The starting design is a nanobody set against an aspartyl protease from an unclassified Nitrososphaerota archaeon, and it uses all three CDR loops to grip a patch of strands and a nearby helix. Every structure and binding outcome here is computed rather than measured.

Target sequence, possibly one domain of the protein: MVMAMPLKMRGDTFFVECKLGGANKLDLLGVIDSGSSVSFLSETACERAKLKYKGSENKFMCIHGKGHRKIDARCYRGVIVVGTKAGSGTVYALDVRPTVNGMRVDAVLGRDILRHFRVTLDWREGTGWLEE

Starting nanobody: QVKLQQSGGGLVQPGGSLRLSCAASESTFEFFDKGWYRQAPGNQRELVATITFGGITNYADSVKGRFTISRDNAKNTVYLQMNNLEPGDTAVYYCNLRIRGFDGDTDDYWGQGTQVTVSS

The predicted pose of the binder on its target:
């Protein structure tokens, strides 16, 4: 528990502060989404962090209440930091910043990132955390 | 591809000091864990010192109190300050940058090596 990153809840959704690193560093708000196999970033965040562009791929995206959508996602190489953990890899950009329960977010954290943590979500108490 | 350029080694008498430098061509340098390793002839490469992205340091027992790892994120450079050198510190020293990939693999990058020789 010493190394737990707290989550915030709004509505029925959990959010985490994270950092995005390319040639620039950004602080972002990200939504926890265990239903997505990959993580997504807003195109604006990718551009502002000056991530390395790597091409486009067709991806299925599943966002809360929206079902599966096939999108043509731009791919970037970057670093995402959650708490004290930094990880590198391919991230996928969305054209628009998603709005989740009234909050605009720049990151959707999928299982590619979440599987490296013990994830605790407690809707009853409105608390959660990621443990390293 | 990340490139690491080392400098600062050489020949020194016992009790002397050297400072090793390792400059990276990587803009995300700050987020890597950094380390120094050494290898004497006939031995396996061994850990000397590490500094995590978060600034937590770790040292081999044989160098504690004598060696200090530090970094300058603005210059993308990691340093090893080596004081009170002993003949047993003679080795080729390698810098390392390390970051975990989302896919489970660790990305490792190594410098070319710098000879340090401690001889009376």
């Amino acid at each position: 528990m010493v190394m737990a990153m707290p989550l915030k809840m709004r509505g029925d959704t959990f959010f985490v502060e994270c950092k995005l690193g390319g040639a620039n560093k950004l602080d972002l708000l990200g939504v926890i989404d265990s239903g997505s196999s990959v993580s997504f970033l807003s195109e604006t965040a990718c551009e502002r962090a000056k991530l390395k562009y790597k091409g486009s791929e067709n991806k299925f995206m599943c966002i809360h209440g929206k079902g599966h959508r096939k999108i043509d996602a731009r791919c970037y190489r970057g670093v995402i930091v959650v708490g004290t953990k930094a990880g590198s890899g391919t991230v996928y950009a969305l054209d628009v910043r998603p709005t989740v329960n009234g909050m605009r977010v720049d990151a959707v954290l999928g299982r590619d990132i979440l599987r490296h943590f013990r994830v605790t979500l407690d809707w009853r108490e409105g608390t959660g955390w990621l443990e390293e | 591809q990340v490139k690491l350029q080392q400098s600062g080694g050489g020949l020194v008498q016992p009790g002397g000091s050297l400072r090793l430098s390792c400059a990276a061509s990587e803009s995300t340098f700050e987020f890597f864990d950094k380390g120094w390793y050494r290898q004497a002839p006939g031995n396996q490469r061994e850990l000397v010192a590490t500094i995590t992205f978060g600034g937590i340091t770790n040292y081999a027992d044989s160098v504690k109190g004598r060696f200090t790892i530090s970094r300058d994120n603005a210059k993308n450079t990691v340093y090893l300050q080596m004081n009170n050198l002993e003949p047993g510190d003679t080795a080729v020293y390698y810098c390392n940058l390390r970051i975990r990939g989302f896919d489970g693999d660790t990305d490792d990058y190594w410098g070319q090596g710098t000879q340090v020789t401690v001889s009376s």

Residues are numbered sequentially along each chain, without an antibody numbering scheme. In CDR1, Thr28 and Phe31 rest on the target around Val79, and Glu30 forms a salt bridge with its Lys25. Phe53 of CDR2 covers the target's Val81 and Ala86. In CDR3, Ile99 lies across the strands, Phe102 reaches the target's Ile80 and Ile113, and Asp107 pairs with its Arg77. The backbones of Arg100 and Phe102 hydrogen-bond to that of the target's Ser88.

## Round 1: positions 100 and 104

With arginine 100 to methionine and glycine 104 to tyrosine, the nanobody is predicted to bind about as tightly as before. Arg100 sits near the target's Lys85, positive beside positive, whereas neutral methionine lies against Lys85 and His116. Tyr104 turns a glancing contact with the target's Arg115 into a hydrogen bond and also meets His116. These favorable-looking contacts bring no clear gain, so the starting design stays.

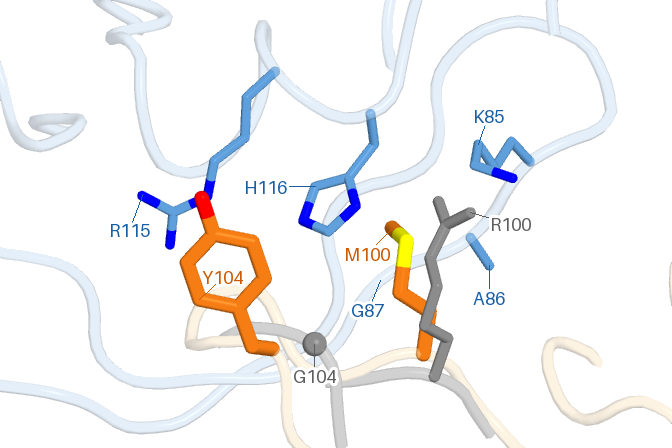
Arginine 100 to methionine and glycine 104 to tyrosine near the target's Lys85, Arg115 and His116, with old side chains gray, new ones orange and target residues blue. Each close-up shows one of several predicted models, with close polar atoms joined by dashes; the description keeps to bonds found in a majority of the models.

## Round 2: positions 30 and 102

Glutamate 30 to leucine and phenylalanine 102 to leucine give a design predicted to bind much more weakly. It has no reliable pose to inspect. Leucine cannot form Glu30's salt bridge with the target's Lys25, and it offers less surface than Phe102 to the target's Ile80 and Ile113. Either loss could matter.

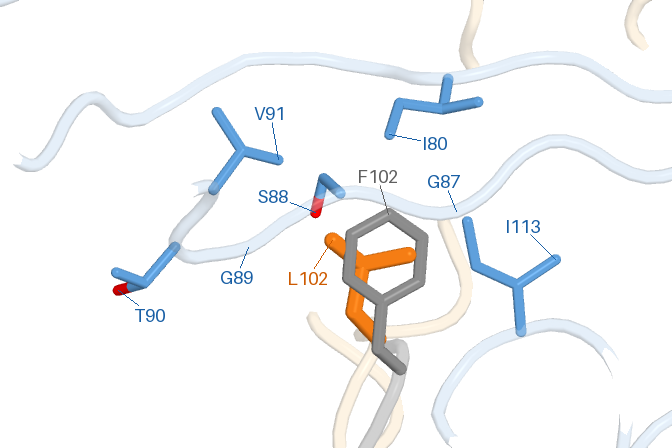
Phenylalanine 102 to leucine, with the target's Ile80, Gly87, Ser88 and Ile113.

## Round 3: positions 30 and 107

After glutamate 30 to serine and aspartate 107 to glutamate, binding is predicted to be weaker. Again the placement is uncertain. Serine removes the charge facing the target's Lys25, while the longer acid at 107 may fit less well beside the target's Arg77 and Ser88.

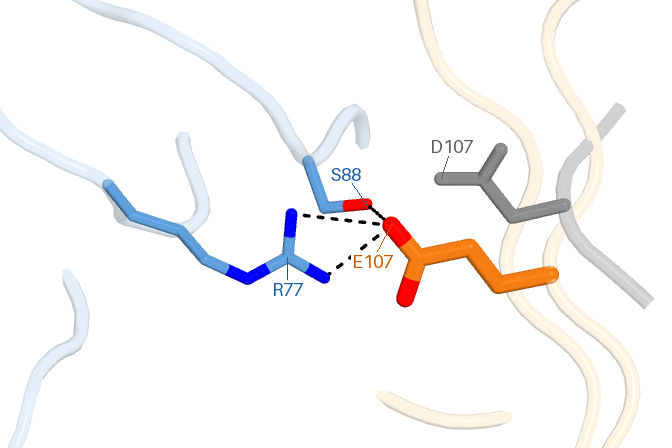
Aspartate 107 to glutamate, with the target's Arg77 and Ser88.

## Round 4: positions 53 and 100

Phenylalanine 53 to tyrosine comes with arginine 100 to serine, and the pair is predicted to bind more tightly. Tyr53 stays on the target's Val81 but leaves Ala86. Ser100 keeps the backbone hydrogen bond to the target's Ser88 without putting a positive charge near Lys85. Relief of repulsion may help, though round 1 removed the same charge without a gain, so serine's small size or the tyrosine may count too. This becomes the best design so far.

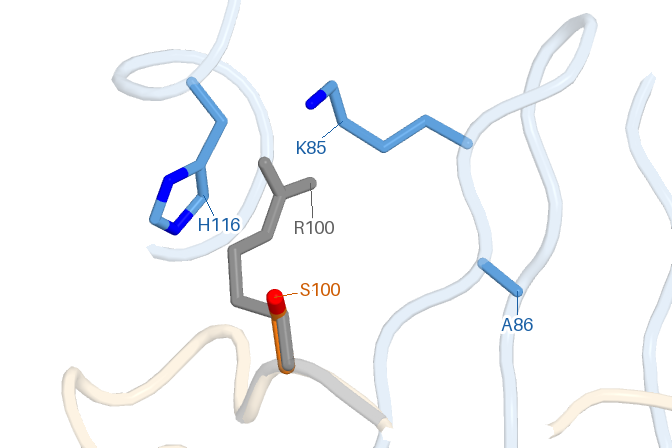
Arginine 100 to serine, with the target's Lys85, Ala86 and His116.

## Round 5: positions 99 and 102

The variant with isoleucine 99 to tyrosine and phenylalanine 102 to leucine is predicted to bind far more weakly than the best design so far. No dependable pose emerges. Ile99 lies over the target's Val79 and Ala86 to Ser88, where a tyrosine might be too bulky, and leucine again takes the ring from position 102.

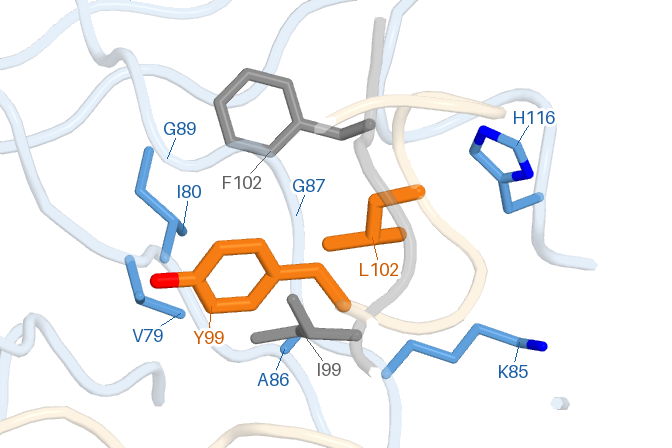
Isoleucine 99 to tyrosine and phenylalanine 102 to leucine, with the target's Val79, Ile80, Ala86 and Gly87.

## Round 6: positions 101 and 102

Combining glycine 101 to serine with phenylalanine 102 to tryptophan yields a nanobody predicted to bind more tightly. Like the glycine, Ser101 only grazes the target. Phe102 lay along the target's Gly87 to Thr90 and against Asp112 and Ile113. Trp102 instead nestles among Ile80, Val82, Lys85, Gly87, Ile113, His116 and Phe117, between strand and helix.

Tryptophan's larger ring also carries an NH group, which phenylalanine lacks, and the side chain hydrogen-bonds to the target's backbone at Ile80 and Gly87. That makes it the likelier source of the gain, although the binder's Ile99 loses touch with Ala86. Both mutations are carried forward.

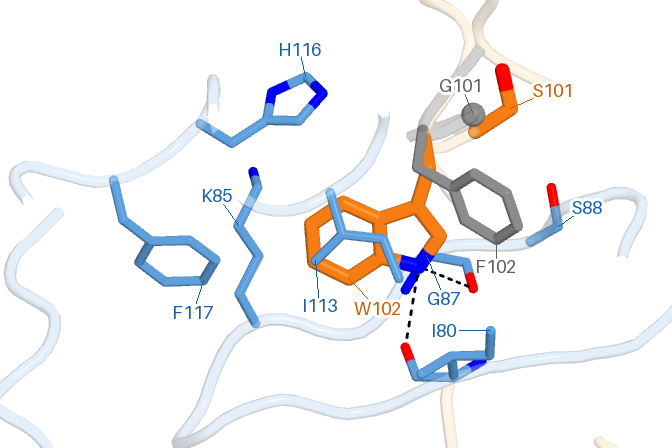
Glycine 101 to serine and phenylalanine 102 to tryptophan, with the target's Ile80, Gly87, Ile113, His116 and Phe117.

## Round 7: positions 30 and 99

With glutamate 30 to histidine and isoleucine 99 to phenylalanine, predicted binding is much weaker. The variant cannot be placed with confidence. Glu30 only brushes the target's Lys25 in the best design so far, so suspicion leans toward a second aromatic at 99, which may crowd the target's Val79 and Gly87.

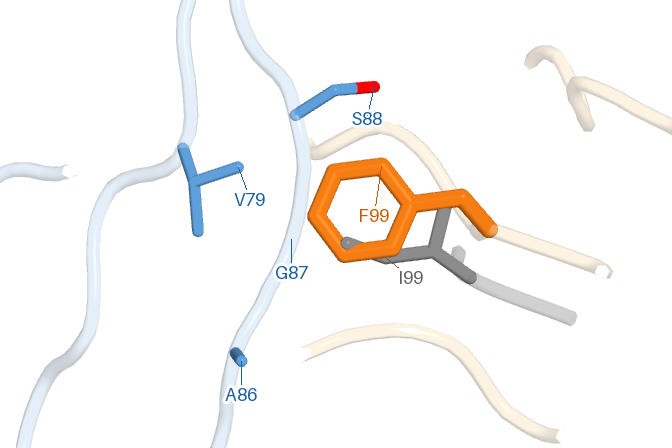
Isoleucine 99 to phenylalanine, with the target's Val79, Ala86, Gly87 and Ser88.

## Round 8: positions 31 and 107

Phenylalanine 31 to leucine, together with aspartate 107 to valine, is predicted to bind far more weakly. Phe31 spans the target's Gly21, Lys25, Val79, Val81 and Ala86, but leucine reaches only the valines. Position 107 has little contact before or after, while Trp102 slips off the target's Ile80 and Val82. The broad ring at 31 may help seat the whole interface.

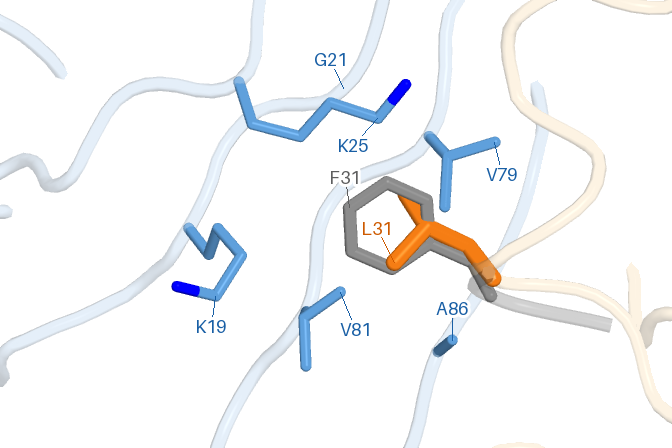
Phenylalanine 31 to leucine, with the target's Gly21, Lys25, Val79, Val81 and Ala86.

## Round 9: positions 30 and 101

Glutamate 30 to tyrosine and serine 101 to phenylalanine leave the nanobody predicted to bind much more weakly. Both put large rings at positions that only skim the target, near Lys25 and near Arg77 and Ser88 respectively. Crowding is possible, but without a trustworthy pose it remains a guess.

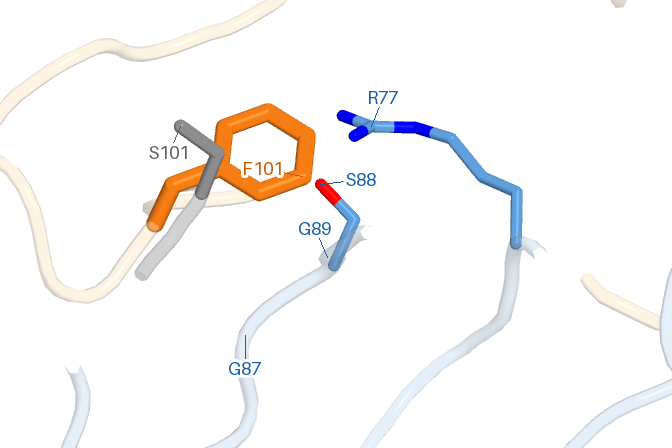
Serine 101 to phenylalanine, laid onto the earlier design's pose, with the target's Arg77, Gly87, Ser88 and Gly89.

## Round 10: positions 26 and 103

For glutamate 26 to arginine plus aspartate 103 to serine, the prediction is far weaker binding. Position 26 has no lasting contact either way, and Ser103 loses the aspartate's faint touch on the target's Arg77 and Arg115. The binder's Ser27 trades a hydrogen bond to Lys25 for one to Ala23, and Tyr53 picks up Thr84. These shifts hardly explain the drop. Making the binder more positive beside a surface rich in lysine and arginine might.

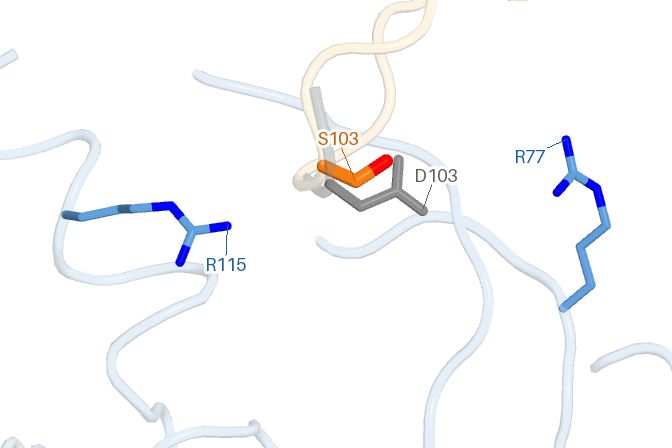
Aspartate 103 to serine, with the target's Arg77 and Arg115.

## Round 11: positions 31 and 102

A design carrying phenylalanine 31 to tyrosine and tryptophan 102 to isoleucine is predicted to bind much more weakly. Tyr31 keeps only the target's Val79 and Val81, so being aromatic does not guarantee the same fit. Ile102 still touches the target's Ile80, but lacks the side-chain hydrogen bonds and no longer reaches Val82, Ile113, His116 or Phe117. Both losses probably contribute.

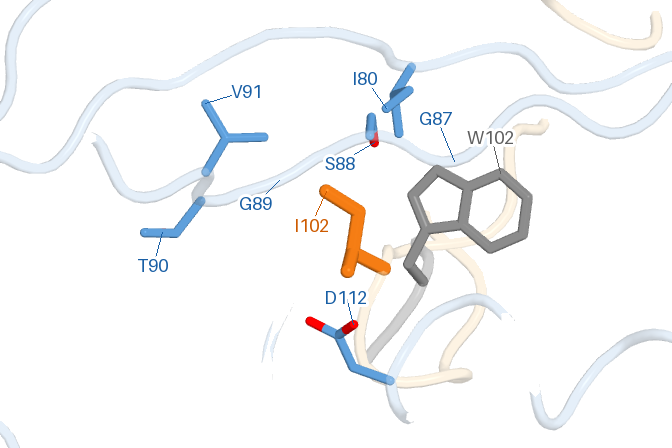
Tryptophan 102 to isoleucine, with the target's Ile80, Gly87, Ser88 and Asp112.

## Round 12: positions 28 and 101

Threonine 28 to lysine is paired with serine 101 to proline, and the result is predicted to bind more weakly. Lys28 gives up the target's Val79, lying on Gly21 and Gly22, and brings positive charge toward Lys25. Pro101 makes little contact, but its rigid backbone may disturb Trp102, which loses a backbone hydrogen bond to the target's Arg115.

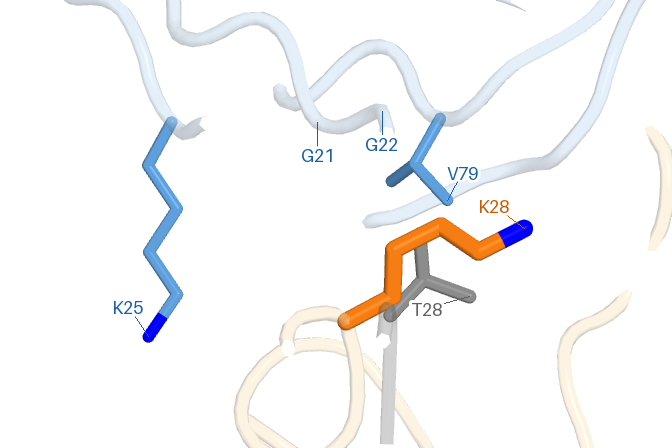
Threonine 28 to lysine, with the target's Gly21, Gly22, Lys25 and Val79.

## Round 13: positions 33 and 106

With aspartate 33 to proline and threonine 106 to valine, the nanobody is predicted to bind more tightly. Neither position makes steady contact with the target, before or after. The neighboring Phe32, however, now settles on the target's Val79, Ala86 and Gly87, while Ile99 leaves Val79 and Gly87, and Trp102 loses its hydrogen bond to Gly87. Proline may shape CDR1 so that Phe32 faces the strands, though the valine's part cannot be separated out. This is now the best design so far.

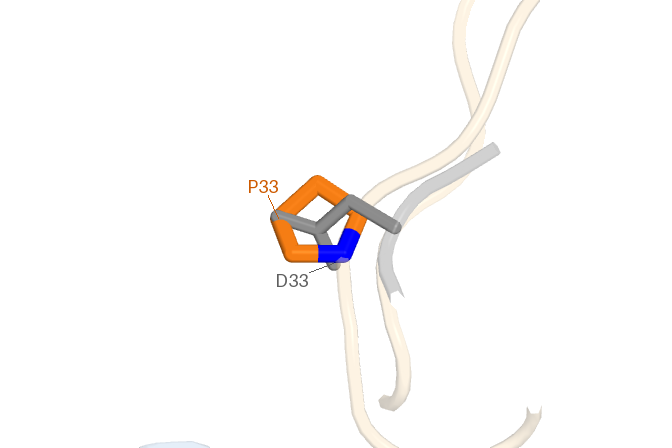
Aspartate 33 to proline, with no target residue close enough to be drawn.

## Round 14: positions 28 and 32

Threonine 28 to isoleucine and phenylalanine 32 to leucine are together predicted to bind far more weakly. Ile28 keeps the threonine's contacts and adds the target's Gly22. Leu32, however, merely grazes Ala86, where the ring covered Val79 and Ala86 to Ser88. Trp102 regains hydrogen bonds to the target's Gly87 and Ser88, and Ser27 loses one to Lys25. The missing ring looks like the main cost.

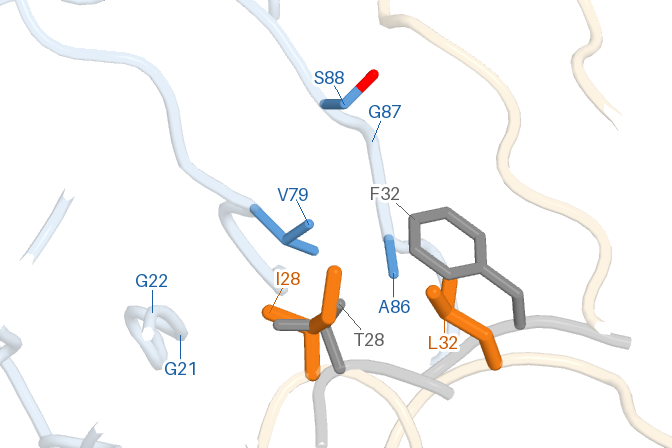
Threonine 28 to isoleucine and phenylalanine 32 to leucine, with the target's Gly21, Val79, Ala86 and Gly87.

## Round 15: positions 102 and 108

After tryptophan 102 to leucine and aspartate 108 to histidine, the design is predicted to bind much more weakly. Position 108 stays clear of the target. Leu102 lies along the target's Gly87 to Gly89, abandoning the hydrogen bond to Ile80 and the pocket lined by Val82, Ile113 and Phe117. That empty space is the likely cause.

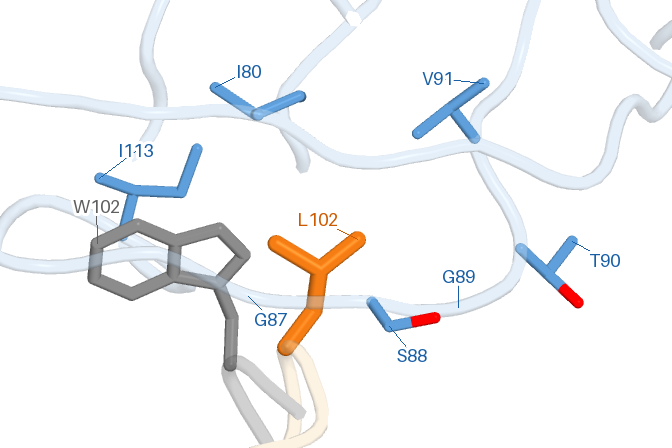
Tryptophan 102 to leucine, with the target's Ile80, Gly87, Ser88, Gly89 and Ile113.

## Round 16: positions 101 and 102

Serine 101 to proline with tryptophan 102 back to phenylalanine makes predicted binding far weaker. Phe102 reaches the target's Ile80 and Ile113, but misses Val82 and Phe117, and its ring cannot donate the hydrogen bond to Ile80. Pro101 scarcely meets the target, though it may strain the loop as well.

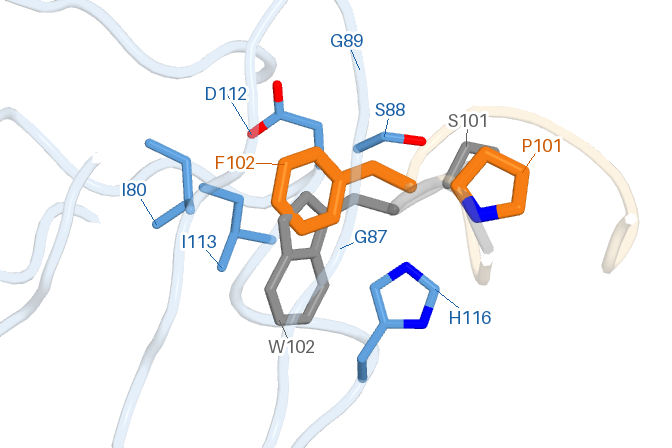
Serine 101 to proline and tryptophan 102 to phenylalanine, with the target's Ile80, Ser88, Ile113 and His116.

## Round 17: positions 30 and 100

The combination of glutamate 30 to aspartate and serine 100 to histidine is predicted to bind much more weakly. Asp30 preserves the salt bridge with the target's Lys25, and His100 keeps the backbone pairing with Ser88. Elsewhere, the binder's Thr28 leaves Gly21 and Trp102 leaves Val82, but Trp102 gains hydrogen bonds and Glu26 pairs with the target's Lys52. The contacts do not explain so large a drop.

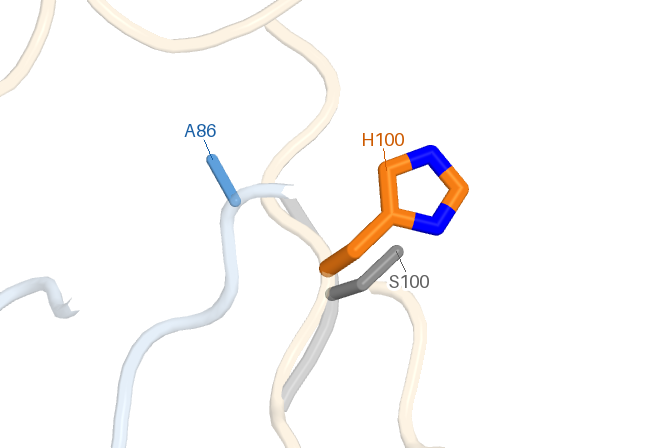
Serine 100 to histidine, with the target's Ala86.

## What this target wants

The best design overall comes from round 13 and is predicted to bind far more tightly than the start, with moderate confidence in the modelled interface. Its new residues are Pro33, Tyr53, Ser100, Ser101, Trp102 and Val106.

Final nanobody: QVKLQQSGGGLVQPGGSLRLSCAASESTFEFFPKGWYRQAPGNQRELVATITYGGITNYADSVKGRFTISRDNAKNTVYLQMNNLEPGDTAVYYCNLRISSWDGDVDDYWGQGTQVTVSS

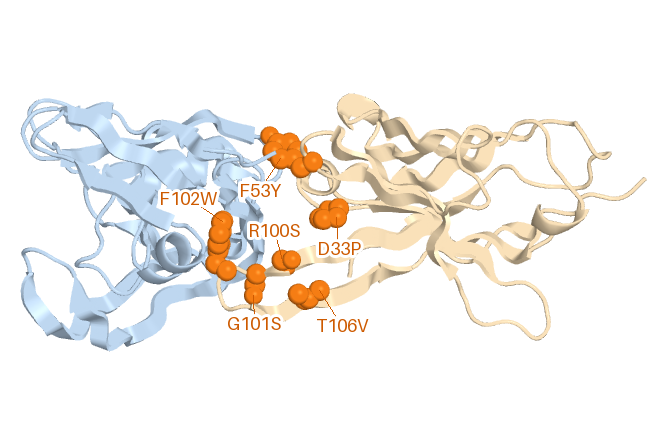
The final complex, with the target pale blue, the binder pale orange and side chains that differ from the start as orange spheres.

Since mutations always came in pairs, individual roles are inferred. The predictions most clearly favor tryptophan at binder position 102, filling the hydrophobic pocket between strand and helix while hydrogen-bonding to the backbone of the target's Ile80. They also favor phenylalanines at 31 and 32 over the target's Val79, Val81 and Ala86, with Pro33 possibly positioning the latter ring and Tyr53 covering Val81 and Thr84.

Around that core, the predictions favor glutamate at 30 facing the target's Lys25, Ser27 and Thr28 along the Gly21 to Lys25 stretch, and small serines at 100 and 101, with the backbone of Ser100 paired to the target's Ser88. They disfavor smaller side chains at 31, 32 or 102, aromatics at 99, phenylalanine or proline at 101, and added positive charge near this lysine- and arginine-rich surface.